# Side-chain swaps in a nanobody against a CdiI immunity protein

The target was a CdiI immunity protein domain-containing protein from Mycobacteriaceae.

Target sequence: MSDCPVPYDVEQFFGAYFHQDWPFEADDWQGIVDQYSGSATRTPRQLQTLATHIDELRGSCPDSELPTAMMDMGGFYDPRPEMTYTEWLGHVAERLRHHAATSDDSGASRTL

Starting nanobody, numbered sequentially: EVQLVESGGGLVQAGGSLRLSCVASGITVDESILAWYRQPPGNERDWVATIMEELPVYADSVKGRFTVSRDNAKNTLYLQMNSLEPEDTATYYCWDVENLIWGQGTLVTVSS

A model of the two together, with the target as the first chain:
């Protein structure tokens, strides 16, 4: 069924950043993730939490239901046929976690 | 002050197993968001796993092979790595997401 539960932060992320005009904001989906993650108001905790919730969505929702769930959130990116939605969401979550670790790059050199 | 100390790395043949430890001080592992990252030689740090509120999540590349766990009595986070592959060769880091504290890292070398 198309009744996948979607956490609020996931819904807000895809609706706000992958809206129907997203191609005017970036050349590809990676660029959209980078814009979200590079905002001055995003913390490593927020990035890790969003990524975890995306992983939970793709783990609990069958891939056949994800296109409908994406549309319901107001997201307009379709990774097919290059990737399934499940695969793409995994890459989005991993990129968010990469940013979480490297967003403190100015501070990363100071962890030791 | 928060400190994380990794150990357990070493040289292992492909197909083998290792368990990494991350001993924490200044925090309690059961109340923290902790993550494992790894840095392959010559590459950026990649996310491996995160544990939040007893919910572990894993990178697709390690699912089914790696397991995160906590030992609250020893204030230690573990990464059990099974079915190791040469691509798992990296320095493995424990990270306290909220305090932005990294451990020193422990080197895992997987030989073919």
């Amino acid at each position: 069924m198309s009744d996948c539960p979607v956490p609020y932060d996931v819904e807000q992320f895809f609706g706000a950043y992958f809206h129907q005009d997203w191609p005017f904001e970036a050349d590809d989906w990676q660029g959209i993730v980078d814009q979200y993650s590079g905002s001055a108001t995003r913390t490593p905790r927020q990035l890790q939490t969003l990524a975890t919730h995306i992983d939970e969505l793709r783990g609990s929702c069958p891939d056949s239901e994800l296109p409908t769930a994406m549309m319901d959130m107001g997201g307009f990116y379709d990774p097919r046929p290059e990737m399934t939605y499940t695969e793409w969401l995994g890459h989005v979550a991993e990129r968010l976690r990469h940013h979480a670790a490297t967003s403190d790059d100015s501070g990363a050199s100071r962890t030791l | 002050e928060v400190q994380l100390v990794e150990s357990g790395g070493g040289l292992v043949q492909a197909g083998g197993s290792l368990r990494l430890s991350c001993v924490a001080s200044g925090i309690t592992v059961d109340e923290s968001i902790l993550a494992w990252y790894r840095q392959p030689p010559g590459n950026e740090r990649d996310w491996v796993a995160t544990i939040m509120e007893e919910l572990p999540v894993y990178a697709d590349s390690v699912k089914g092979r790696f397991t995160v766990s906590r030992d609250n009595a020893k204030n230690t986070l573990y990464l059990q790595m099974n079915s190791l592959e040469p691509e798992d060769t990296a320095t493995y880091y424990c990270w306290d997401v909220e305090n932005l504290i990294w451990g020193q890292g422990t080197l895992v070398t997987v030989s073919s």

All structures and binding effects were computed, and none was measured.

## Step 1: Isoleucine 33 to aspartate, valine 57 to tyrosine

The binder's Ile33, in CDR1, lay against target Arg45, and its Val57, in CDR2, against target Thr52. The pair of swaps was expected to help, and the variant became the incumbent, the base for further changes. Asp33 formed a salt bridge with Arg45, while Tyr57 extended across target Thr52, Asp55 and Glu56, hydrogen-bonding to the last. Either charge pairing or the ring's longer reach could explain the gain.

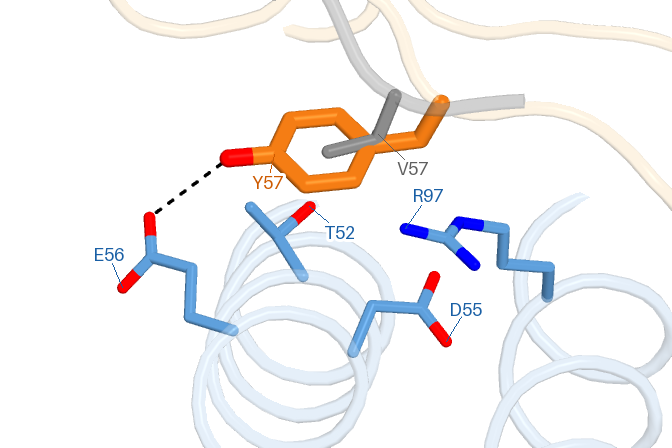
Valine 57 (gray) to tyrosine (orange), with target Thr52, Asp55, Glu56 and Arg97 in blue. The close-ups each come from a single predicted structure, whose polar contacts are dashed; only those that persist from model to model count as bonds in the text.

## Step 2: Leucine 55 to arginine, alanine 59 to arginine, leucine 100 to phenylalanine

In CDR2, Leu55 had no stable contact and Ala59 only grazed target Glu94; in CDR3, Leu100 rested on target Pro44. These swaps were also expected to help, and all were kept. Arg59 reached Glu94 and formed a salt bridge, the likeliest source of the gain. Arg55 merely brushed target Glu56, and Phe100 stayed on Pro44.

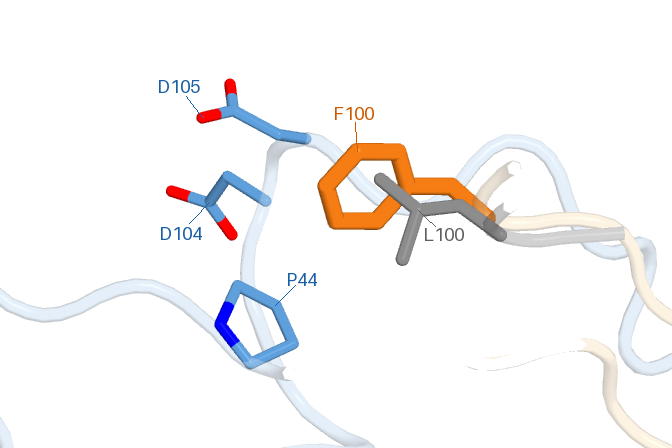
Leucine 100 to phenylalanine, with target Pro44, Asp104 and Asp105.

## Step 3: Aspartate 33 to isoleucine, methionine 52 to isoleucine, glutamate 98 to aspartate

Asp33 and CDR3's Glu98 both paired with target Arg45, and CDR2's Met52 touched target Gln48 and Thr52. The combination was expected to hurt, so the incumbent stayed. Asp98 kept its salt bridge, but Ile33 could only pack against Arg45. Ile52 no longer reached Gln48, which also lost its hydrogen bond to binder Thr50. The shorter, branched side chain may have fitted this helix poorly.

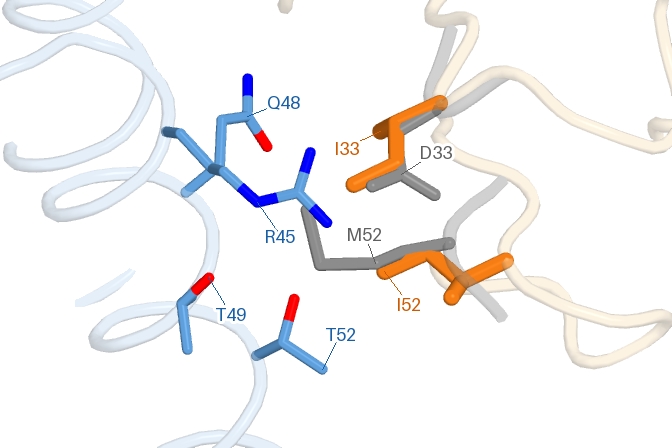
Methionine 52 and aspartate 33 to isoleucine, with target Arg45, Gln48, Thr49 and Thr52.

## Step 4: Methionine 52 to isoleucine, tyrosine 57 to valine, glutamate 98 to aspartate

Met52 and Tyr57 covered the target helix from Gln48 to Glu56, and Glu98 engaged target Arg45. This set was expected to hurt badly and was dropped. No reliable binding mode emerged, perhaps because all the side chains had been shortened at once.

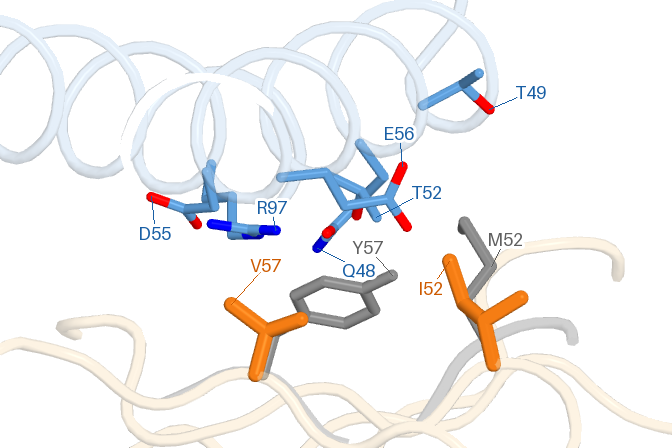
Tyrosine 57 to valine and methionine 52 to isoleucine, with target Gln48, Thr52, Asp55 and Glu56.

## Step 5: Tyrosine 57 to valine, glutamate 98 to aspartate

Tyr57 had hydrogen-bonded to target Glu56, and Glu98 had paired with target Arg45. Even with Met52 intact, the swaps were expected to hurt severely, and the incumbent stood. The binder again lacked a convincing placement. Since Asp98 had kept its salt bridge in step 3, the missing tyrosine was the stronger suspect.

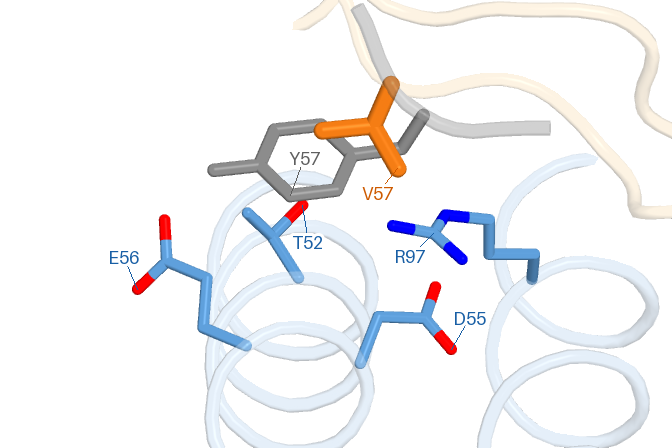
Tyrosine 57 to valine, with target Thr52, Asp55, Glu56 and Arg97.

## Step 6: Serine 32 to aspartate, tyrosine 57 to valine, glutamate 98 to aspartate

The same swaps, at the contacts with target Glu56 and Arg45, were joined by one at CDR1's Ser32, which had no lasting partner. The variant was rejected, as it too was expected to hurt greatly. The added negative charge did not restore a credible complex.

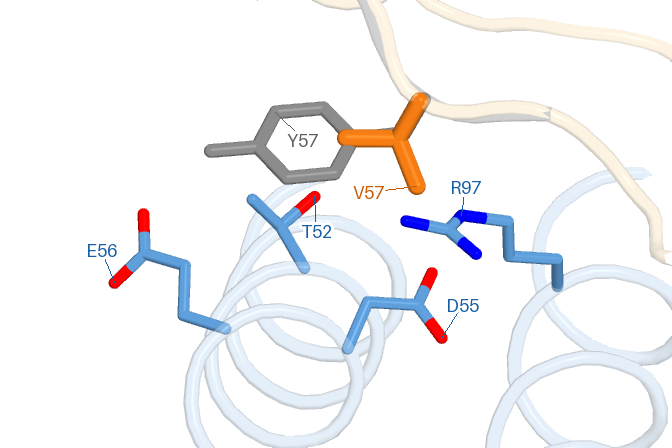
Tyrosine 57 to valine, overlaid on the incumbent's pose, with target Thr52, Asp55, Glu56 and Arg97.

## Step 7: Aspartate 33 to asparagine, arginine 59 to proline, phenylalanine 100 to tyrosine

Asp33 and Arg59 formed salt bridges with target Arg45 and Glu94, respectively, and Phe100 sat on target Pro44. Replacing them was expected to hurt heavily, leaving the incumbent in place. The complex could not be modelled with confidence. Both charges were gone, and proline may also have strained the backbone.

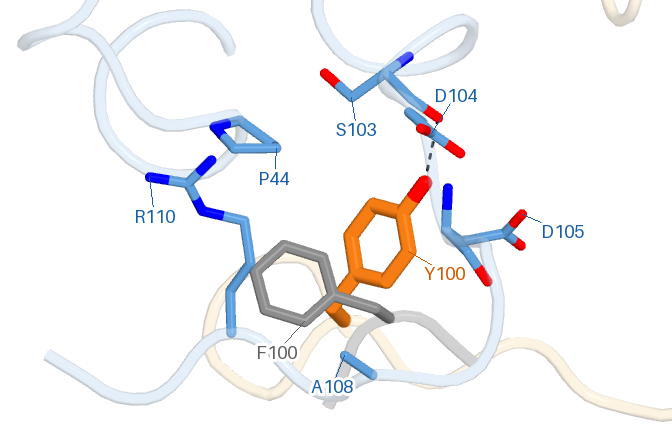
Phenylalanine 100 to tyrosine, with target Pro44, Ser103, Asp104 and Asp105.

## Step 8: Tyrosine 57 to glutamate, arginine 59 to lysine, phenylalanine 100 to valine

Tyr57 spanned target Thr52, Asp55 and Glu56, Arg59 lay along target Glu94, and Phe100 met target Pro44. These swaps were expected to hurt sharply and were discarded. Glu57 lost the hydrogen bond and placed a negative charge beside Asp55, probably causing repulsion. Lys59 kept the salt bridge without the packing, and Val100 made only glancing contacts.

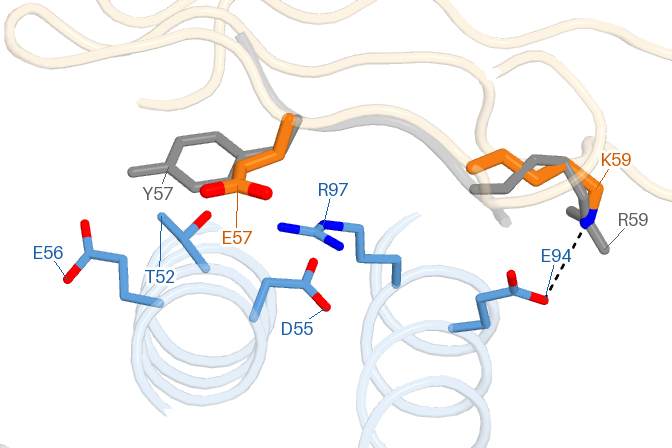
Tyrosine 57 to glutamate and arginine 59 to lysine, with target Thr52, Asp55, Glu56 and Glu94.

## Step 9: Aspartate 33 to leucine, tyrosine 57 to leucine

Asp33 and Tyr57 made polar contacts with target Arg45 and Glu56. The leucines were expected to hurt, and neither was retained. Leu33 packed against Arg45, but Leu57 reached only target Thr52. Binder Arg55 gained a salt bridge with Glu56, which apparently did not make up for the lost contacts.

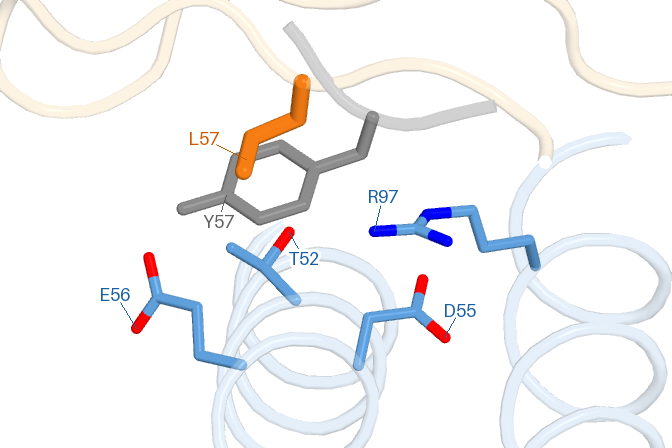
Tyrosine 57 to leucine, with target Thr52, Asp55, Glu56 and Arg97.

## Step 10: Aspartate 33 to histidine, arginine 59 to histidine, phenylalanine 100 to leucine

The outgoing residues touched target Arg45, Glu94 and Pro44, respectively. The incumbent survived, because the set was expected to hurt substantially. No dependable pose was found. Histidine is mostly uncharged at neutral pH and probably could sustain neither salt bridge.

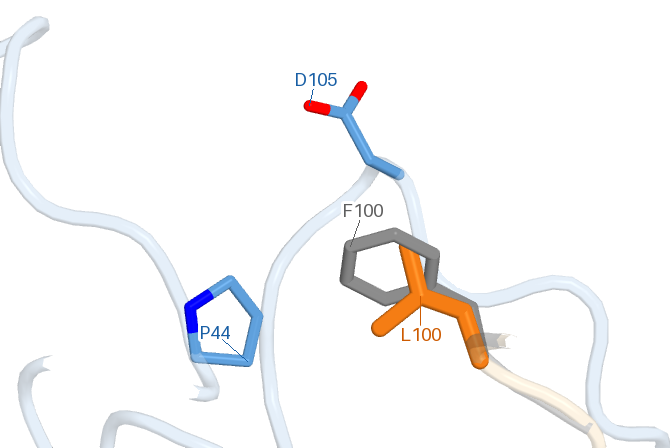
Phenylalanine 100 to leucine, overlaid on the incumbent's pose, with target Pro44 and Asp105.

## Step 11: Aspartate 33 to isoleucine, tryptophan 95 to glutamine, glutamate 98 to aspartate

Asp33 and Glu98 shared target Arg45, while CDR3's Trp95 pressed against target Pro44, Gln48 and Ala100. Together the swaps were expected to help, and this variant became the incumbent. Ile33 packed against Arg45, Asp98 kept the salt bridge, and Gln95 only skimmed target Ala100 and Ala101. Elsewhere, binder Arg55 paired with target Glu56, and binder Thr50 and Val97 settled against Gln48 and Pro44.

Step 3 had shared the swaps at 33 and 98, so the difference lay in keeping Met52, introducing Gln95, or both. Removing the bulky tryptophan may have let its neighbors sit closer.

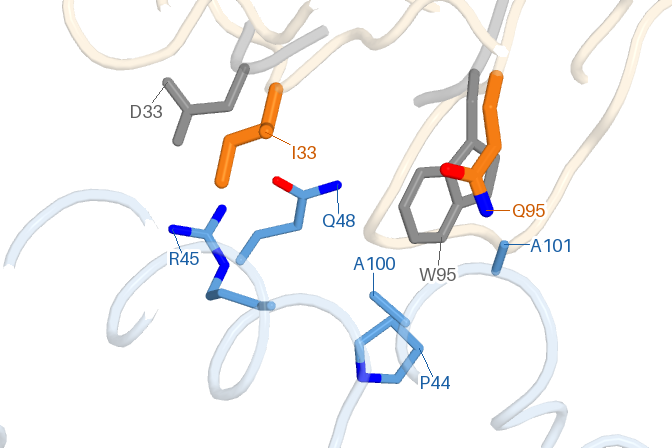
Tryptophan 95 to glutamine and aspartate 33 to isoleucine, with target Pro44, Arg45, Gln48, Ala100 and Ala101.

## Step 12: Methionine 52 to phenylalanine, tyrosine 57 to valine, glutamine 95 to methionine

Met52 now touched target Gln48, Thr49 and Thr52, Tyr57 held target Glu56, and Gln95 was marginal. Changing them was expected to hurt considerably, and the variant was set aside. It had no trustworthy pose to interpret, though it again lacked the tyrosine.

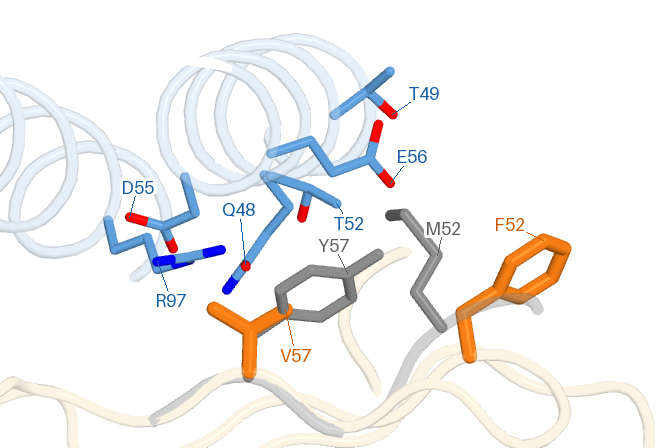
Tyrosine 57 to valine and methionine 52 to phenylalanine, overlaid on the incumbent's pose, with target Gln48, Thr49, Thr52 and Glu56.

## Step 13: Arginine 55 to lysine, arginine 59 to tyrosine, phenylalanine 100 to valine

The arginines paired with target Glu56 and Glu94, and Phe100 by now touched target Pro44 and the stretch from Ala101 to Asp104. The swaps were expected to hurt and were not adopted. Lys55 preserved its salt bridge, but Tyr59 found no stable partner and Val100 retained only Pro44, making those two the likelier causes.

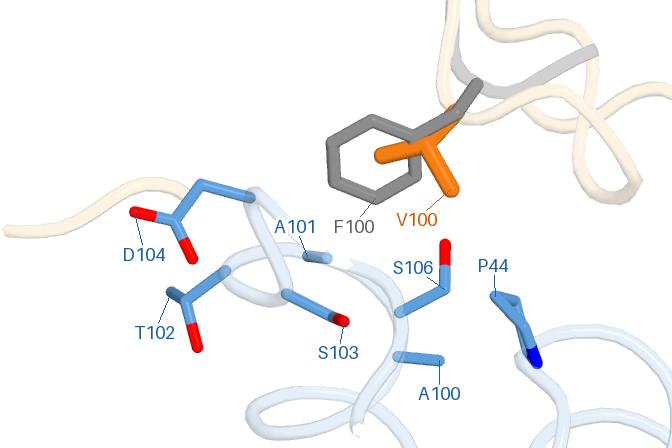
Phenylalanine 100 to valine, with target Pro44, Ala101, Thr102, Ser103 and Asp104.

## Step 14: Isoleucine 33 to leucine, tyrosine 57 to glutamine, phenylalanine 100 to proline

Ile33 lay on target Arg45, Tyr57 on target Thr52 and Glu56, and Phe100 between target Pro44 and Asp104. Again the incumbent held, as the changes were expected to hurt. Leu33 added a contact with target Gln48, but Gln57 missed Glu56 and Pro100 had no consistent contact. Losing the aromatic rings probably outweighed that addition.

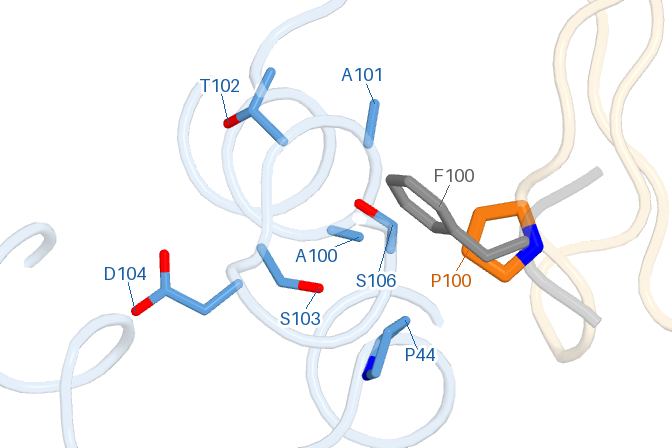
Phenylalanine 100 to proline, with target Pro44, Ala101, Thr102, Ser103 and Asp104.

## Step 15: Methionine 52 to isoleucine, tyrosine 57 to valine

Met52 and Tyr57 together covered target Gln48, Thr49, Thr52 and Glu56. This pair was expected to hurt and was rejected. Both replacements touched only Thr52, suggesting that they were too short to follow the helix. Unlike in step 4, a pose survived, possibly owing to Ile33 or Gln95.

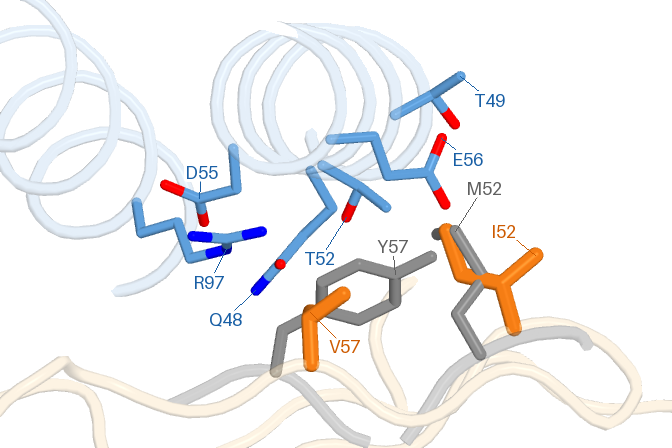
Tyrosine 57 to valine and methionine 52 to isoleucine, with target Gln48, Thr49, Thr52 and Glu56.

## Step 16: Methionine 52 to valine, tyrosine 57 to phenylalanine, arginine 59 to leucine

Met52 and Tyr57 shared target Thr52, with Tyr57 also bonded to target Glu56, and Arg59 paired with target Glu94. The swaps were expected to hurt markedly, and the incumbent remained. Val52 lost steady contact. Phe57 and Leu59 still packed, but without the hydrogen bond or salt bridge, suggesting that packing alone was insufficient at these acidic sites.

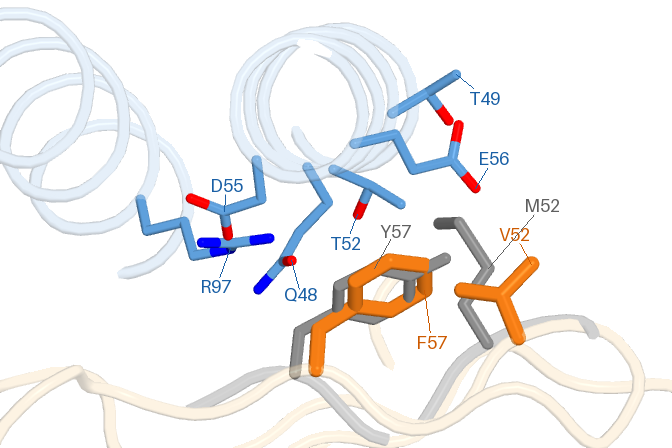
Tyrosine 57 to phenylalanine and methionine 52 to valine, with target Gln48, Thr52, Asp55 and Glu56.

## Final design and target preferences

The best design came from step 11. It had a confidently modelled interface and was predicted to bind far better than the start, from which it differed by Arg55, Tyr57, Arg59, Gln95, Asp98 and Phe100.

Final nanobody: EVQLVESGGGLVQAGGSLRLSCVASGITVDESILAWYRQPPGNERDWVATIMEERPYYRDSVKGRFTVSRDNAKNTLYLQMNSLEPEDTATYYCQDVDNFIWGQGTLVTVSS

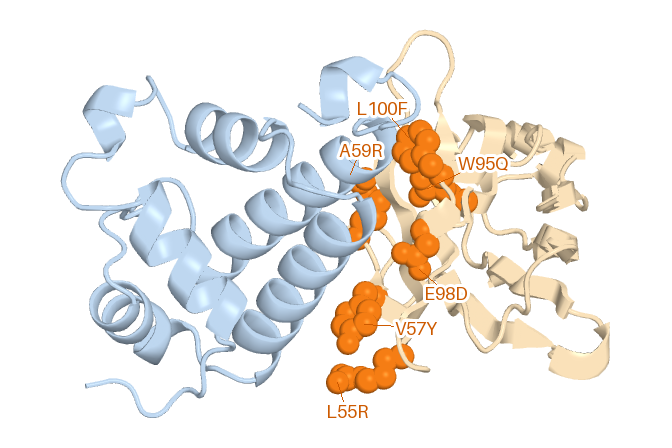
The final complex, with the target pale blue, the binder pale orange and side chains that differ from the start as orange spheres.

Because swaps were always combined, preferences at single positions remained inferences. Along the target helix from Gln48 to Glu56, the predictions favored a long, flexible methionine at binder position 52 and a tyrosine at 57, which offered both a ring and a hydrogen bond. They also favored arginines at 55 and 59, facing target Glu56 and Glu94, although lysine preserved either salt bridge.

Target Arg45 was well served by aspartate at 98 with isoleucine at 33, so a second acid appeared unnecessary. Phenylalanine at 100 suited the surface around target Pro44 and Ala101, while position 95 did not need a large ring. The framework residues Tyr37 and Trp47, never varied, supported the interface at target Gln48 and Arg97.

The predictions disfavored designs with short, branched residues at 52, a replacement for Tyr57 (notably an acid beside target Asp55), an uncharged residue in place of Arg59, or valine or proline at 100.